Q: The target is a bacterial DUF1858 domain-containing protein, with this sequence: MIQIITANKQETTPVPNNEYNITKDTHIGGLLKEYPYLKDFLISLSPKFEKLNSPFFKTMAGVATLEMISARGGFQVLDLIDKIVEEINRKQG

The starting minibinder is: MSFREEWRRAIRRAVKAIARDYGLDEEKRRELERRLMRVLEETIRRGEEARAFDRLLNAVERILEEVQN

Structure prediction before any mutation:
Amino acid sequence: MIQIITANKQETTPVPNNEYNITKDTHIGGLLKEYPYLKDFLISLSPKFEKLNSPFFKTMAGVATLEMISARGGFQVLDLIDKIVEEINRKQG
Amino acid sequence: MSFREEWRRAIRRAVKAIARDYGLDEEKRRELERRLMRVLEETIRRGEEARAFDRLLNAVERILEEVQN
Repeated sequence: MIQIITANKQETTPVPNNEYNITKDTHIGGLLKEYPYLKDFLISLSPKFEKLNSPFFKTMAGVATLEMISARGGFQVLDLIDKIVEEINRKQG
Repeated sequence: MSFREEWRRAIRRAVKAIARDYGLDEEKRRELERRLMRVLEETIRRGEEARAFDRLLNAVERILEEVQN
């Protein structure tokens, strides 16, 4: 059995690094306080995020993490973080 | 603080705020809290903590529709 294993690493998956200190454990409430434009951006990514305007979200934003938000939207959390960092770079660039 | 304790505390805060905003009497407030706590406990029992926010959000909206109608 011939194995074609080439040691190509996954280094080209740029973790949008901790330049902004955004991780799967980041609370959505703090994130939206720092970057308010992200709320409308997130809603634009999926109709599942329209409820970020709800009163329940406002009270729970301090405990809801990006991992939980991504699960609601059907995103891989690292992909959602990439999109968030890209939008921050776009708005502040 | 454990996940359960943190989220139970958050639910109690959310229920107080919702009851104030929607004018819920004490009976309706307690029912909302009880139902949300049940959703949280079931979510924990299934090992699905990453879905807690989504499930609670859906539950709150369903319950509020019942109360408002």

A: All structures and binding effects discussed here are computed, not measured.

Q: What is the expected affinity change for the mutant with A50I, D54S and L57A, in the binder's third helix?

A: An increase. Ile50 keeps alanine's contact with target Glu67. Ser54 trades aspartate's salt bridge to target Arg72 for hydrogen bonds, one involving backbone. Ala57 still touches target Phe56 but gives up leucine's reach to Lys51 and Arg72. Smaller side chains may let Arg72 settle better, though no substitution is tested alone. This becomes the template, the best design so far, on which further substitutions are made.

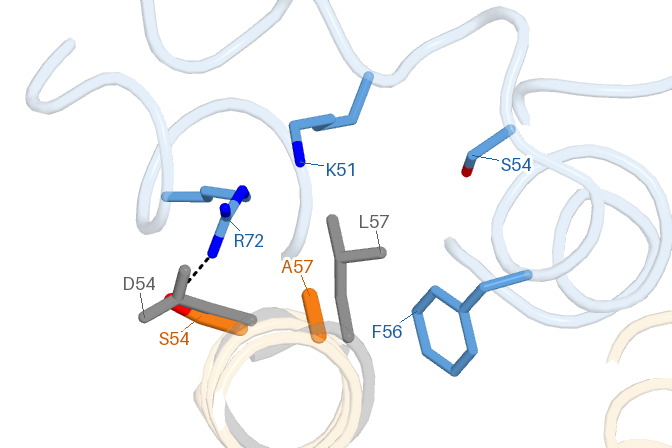
L57A and D54S near target Lys51, Ser54, Phe56 and Arg72, with old side chains gray, new ones orange and target residues blue. Only one of the repeated predictions is pictured each time, with dashes for its possible hydrogen bonds; the text goes by what most predictions agree on, which may be fewer bonds.

Q: Is predicted binding worse or better with S54W?

A: Worse. Tryptophan reaches target Phe49, Lys51, Met68 and Ile69, but both Ser54 and Asn58 of the template had hydrogen bonds to target Arg72, and these disappear. The extra packing apparently cannot replace them.

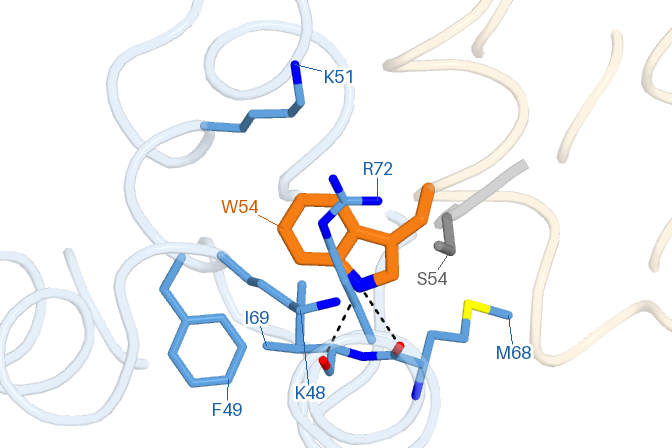
S54W with target Phe49, Lys51, Met68, Ile69 and Arg72.

Q: Is binding lost with F3L, in the first helix?

A: Yes, predicted binding declines sharply. Phe3 rests against target Met68, whereas leucine finds no lasting contact. Binder Ile18 also loses target Pro55 and Phe56, suggesting that the aromatic ring helps seat the whole helix.

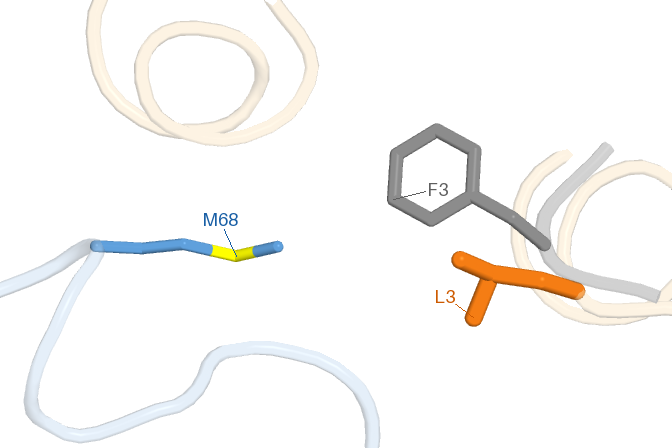
F3L with target Met68.

Q: Is the L56S mutant a stronger binder than the template?

A: No, it is predicted to be far weaker. Serine still touches target Phe56, but a small polar group probably covers that ring poorly compared with leucine. Binder Ile18 also loses target Pro55, and binder Ser54 its backbone hydrogen bond with Arg72.

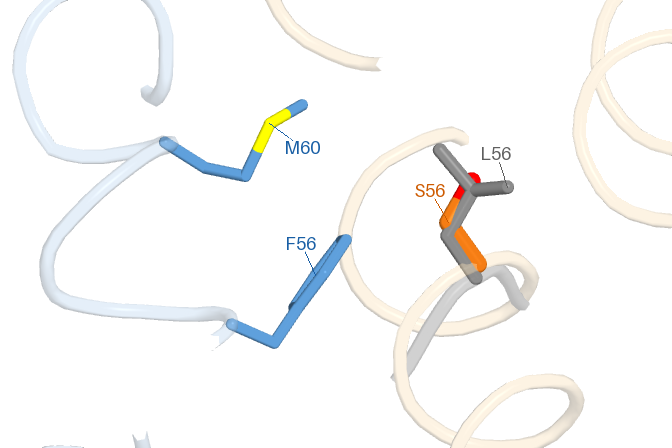
L56S with target Phe56 and Met60.

Q: Is the mutant with I50V, F53I and L56R a stronger binder?

A: No, it is expected to be much weaker, and no reliable bound arrangement emerges. In the template, Ile50 meets target Glu67, Phe53 nestles among Phe56, Phe57, Met60, Ala64, Met68 and Ile69, and Leu56 lies against Phe56. Reshaping this hydrophobic cluster while adding a charge plausibly disrupts it.

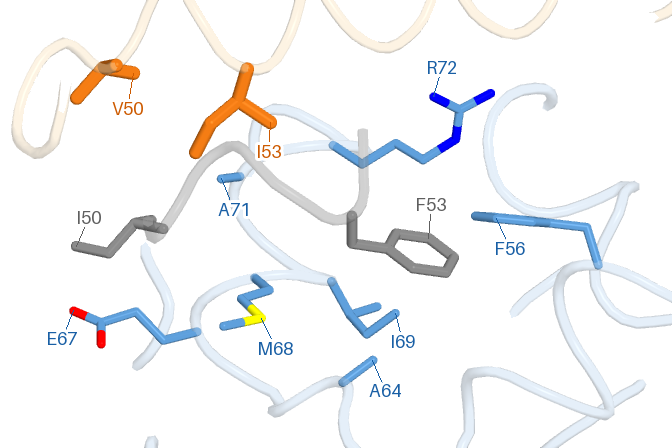
F53I and I50V laid onto the earlier design's pose, near target Phe56, Ala64, Glu67, Met68 and Ile69.

Q: What affinity change is expected for N58E?

A: None to speak of. Asparagine's hydrogen bond to target Arg72 gives way to a glancing contact. Glutamate has a complementary charge but forms no salt bridge, and the template stays.

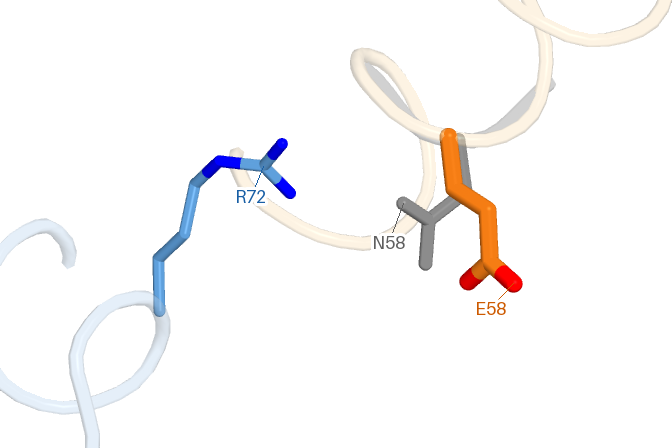
N58E with target Arg72.

Q: Does S54Q make modelled binding worse or better?

A: Worse. Glutamine only brushes target Ala71 and Arg72, losing serine's hydrogen bonds, and binder Phe3 comes away from target Met68. As with tryptophan, a longer side chain seems to suit this spot less well.

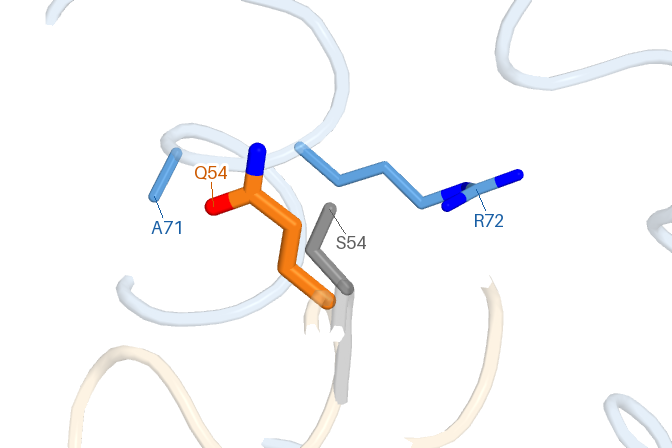
S54Q with target Ala71 and Arg72.

Q: Is binding lost with F3L, L56I and N58H together?

A: Yes, predicted binding falls steeply, leaving no trustworthy model of the complex. The original residues engage target Met68, Phe56 and Arg72, respectively. F3L is very damaging alone and could account for this, so the other substitutions cannot be judged.

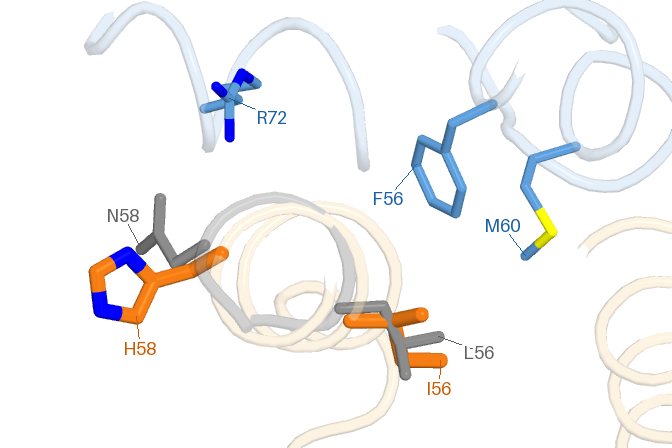
L56I and N58H with target Phe56, Met60 and Arg72.

Q: Does the mutant with E49I, I50Y and N58M bind more strongly than the template?

A: No, far more weakly in the prediction. Position 49 still only grazes target Met68, and Tyr50 retains Glu67. Met58, however, loses hold of target Arg72, and Ser54's hydrogen bonds to it vanish too. Losing this polar network is a likely cause.

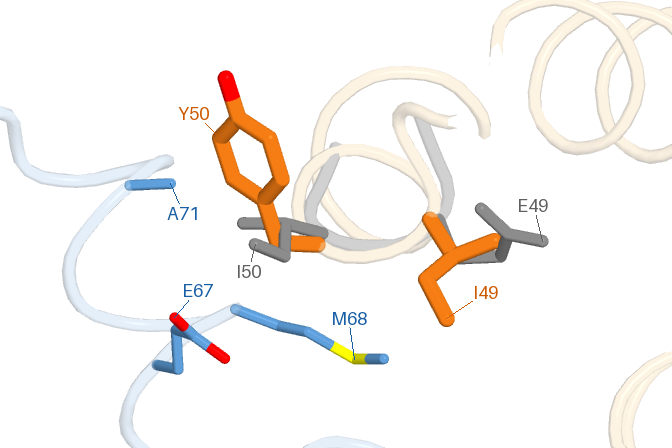
I50Y and E49I with target Glu67, Met68 and Ala71.

Q: Is the mutant with E6W, A57V and E61W a stronger binder?

A: No, it is predicted to be much weaker, with no dependable docking. In the template, Glu6 lies against target Val63, Ala57 touches Phe56, and Glu61 forms a salt bridge with Lys51. Added bulk or lost charge could be responsible.

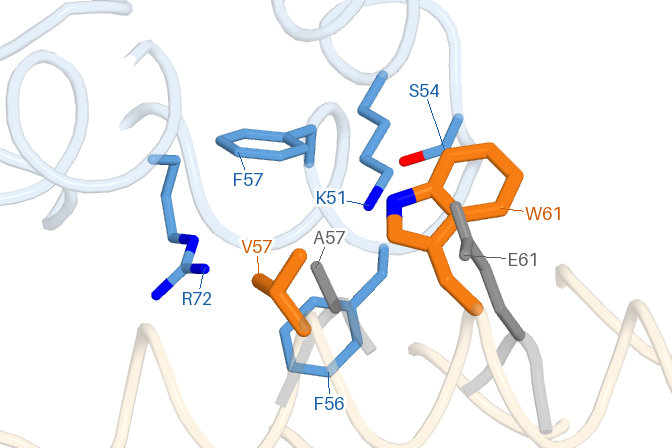
A57V and E61W with target Lys51, Phe56, Phe57 and Arg72.

Q: What is the expected affinity change for R13S, in the first helix?

A: Essentially none. Arginine and serine both merely skim target Thr59, so the position seems peripheral. The substitution is not kept.

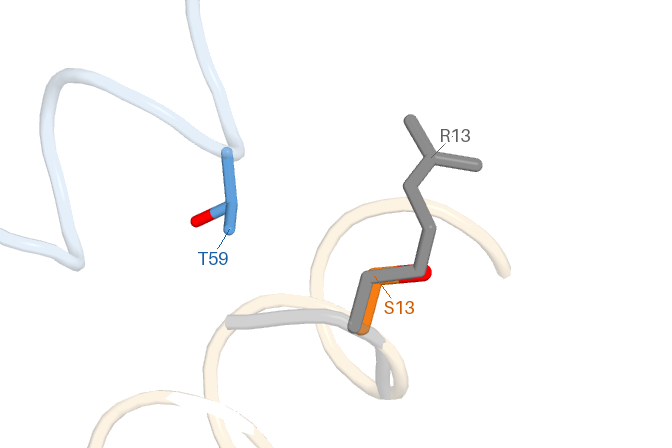
R13S with target Thr59.

Q: Is predicted binding worse or better with Y22E, further along that helix?

A: Better, and this becomes the template. Neither tyrosine nor glutamate touches the target consistently, so the contacts do not explain the gain.

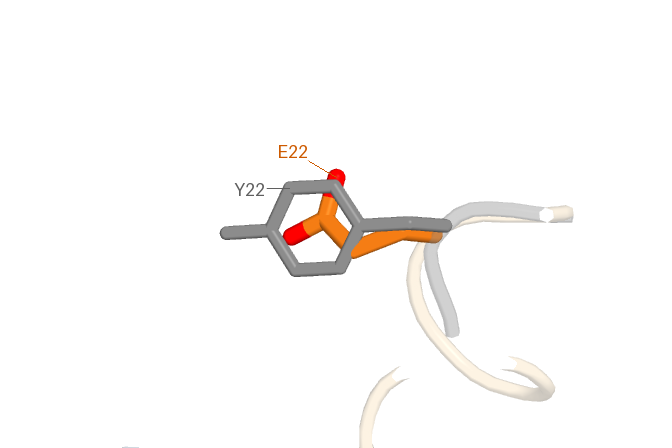
Y22E, with no target residue close enough to be drawn.

Q: Is binding lost with I18V, F53L and N58D?

A: No, it is predicted to improve, and all three are carried forward. Val18 keeps target Phe56. Leu53 holds Phe57, Ala64 and Ile69 and touches Met68, while giving up Phe56, Met60 and Arg72. Asp58 turns a hydrogen bond with Arg72 into a salt bridge, and binder Ala14 gains target Phe56 and Thr59. Better charge pairing or closer seating may help, but the contributions cannot be separated.

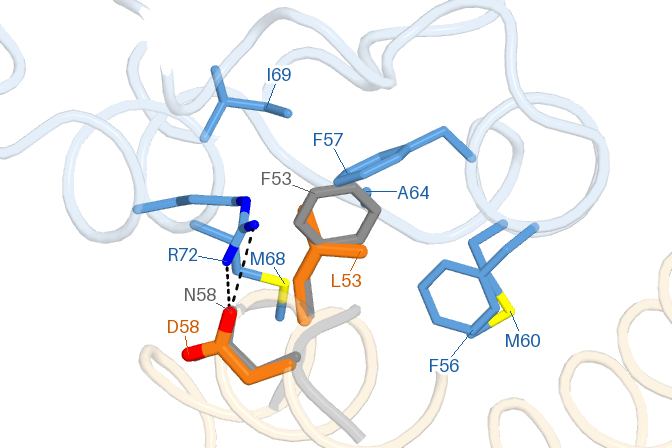
F53L and N58D with target Phe56, Phe57, Met60, Ala64, Met68, Ile69 and Arg72.

Q: Is the I50Y mutant a stronger binder than this template?

A: No, it is computed to be equivalent, so Ile50 stays. Tyrosine keeps target Glu67 and adds Ala71 without evident benefit. This hints that the earlier loss with E49I, I50Y and N58M comes from the other substitutions, although the template differs.

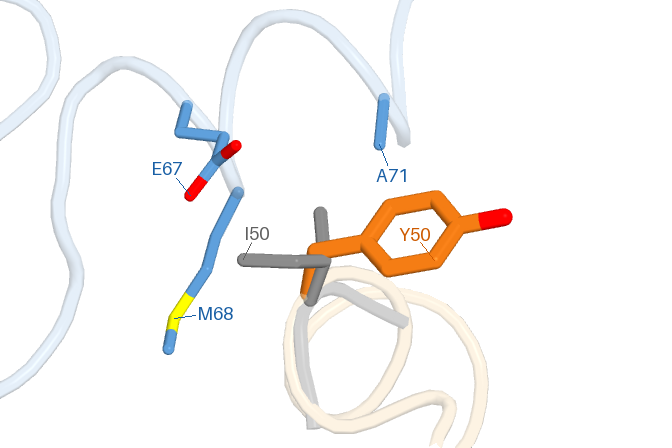
I50Y with target Glu67, Met68 and Ala71.

Q: Do R13Q, E49L and L53A make a stronger binder?

A: No, a far weaker one is predicted. Positions 13 and 49 remain marginal, beside target Thr59 and Met68. Ala53 keeps only Met68, losing leucine's contacts with Phe57, Ala64 and Ile69. Although binder Trp7 gains Ala64, an underfilled hydrophobic pocket is the likeliest explanation.

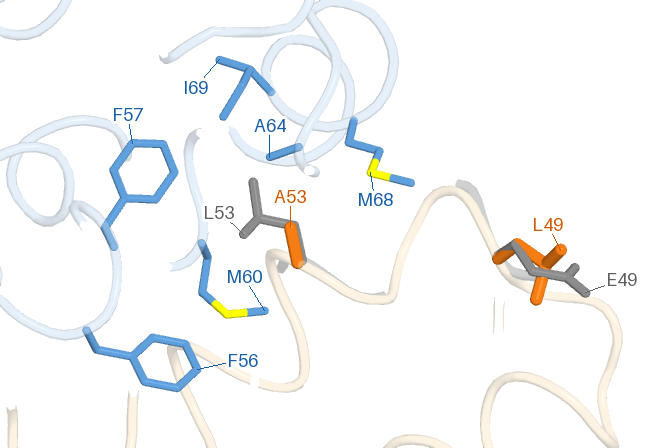
L53A and E49L with target Phe57, Ala64, Met68 and Ile69.

Q: What affinity change is expected with E6G, L53F and E61V?

A: A decrease. Phe53 regains target Met60 and Arg72, but Gly6 nearly loses Val63, and Val61 drops an already faint contact with Lys51. Glycine may also destabilize the first helix, so this does not establish that leucine beats phenylalanine at 53.

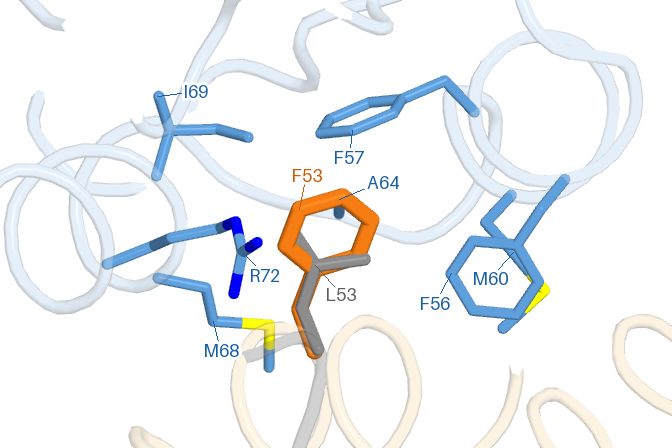
L53F with target Phe57, Met60, Ala64, Met68, Ile69 and Arg72.

Q: Is modelled binding worse or better with F3M, I50T and D58L?

A: Much worse. Thr50 retains target Glu67, but Met3 scarcely reaches Met68. Leu58 abandons the salt bridge with Arg72, and Ser54's hydrogen bonds go with it. This echoes the losses with F3L and the mutant containing N58M, so both sites may contribute.

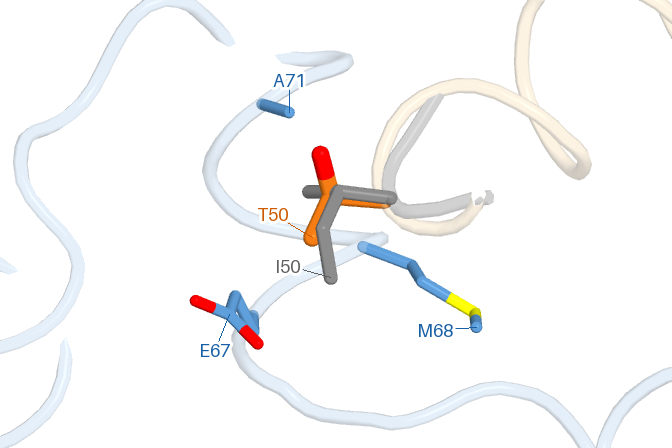
I50T with target Glu67, Met68 and Ala71.

Q: Which design is best overall?

A: The template carrying I18V, Y22E, A50I, F53L, D54S, L57A and N58D. It has a confidently modelled interface and is predicted to bind far better than the starting design.

Its sequence is: MSFREEWRRAIRRAVKAVARDEGLDEEKRRELERRLMRVLEETIRRGEEIRALSRLADAVERILEEVQN

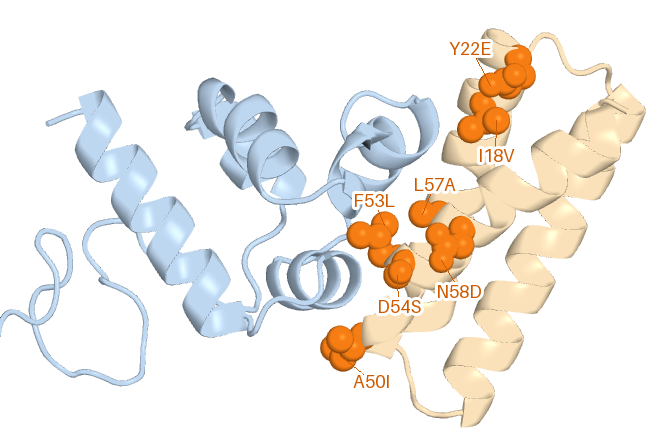
The final complex, with the target pale blue, the binder pale orange and side chains that differ from the start as orange spheres.

Q: What does this target want from a binder?

A: The predictions favor hydrophobic coverage from two helices, with polar partners for target Arg72. On the first helix, an aromatic Phe3 rests on target Met68, while Trp7 and Ala10, never varied, cover Met60 and Val63. On the third, position 53 suits leucine or phenylalanine against target Phe57, Ala64, Met68 and Ile69. Leu56 covers target Phe56, supported by binder Ala14, Val18, Ala57 and Val60.

Beside target Arg72, the predictions favor a small hydrogen-bonding serine at 54 and a polar or acidic residue at 58, aspartate in the best design. Glutamate is preferred to tyrosine at 22 for reasons that remain unclear, and positions 13 and 50 tolerate some change.

The clearest things to avoid are leucine in place of Phe3, serine in place of Leu56, and tryptophan or glutamine at 54. Alanine at 53, hydrophobic residues at 58, and replacing Glu6 and Glu61 also look unfavorable, though that evidence comes only from combined substitutions.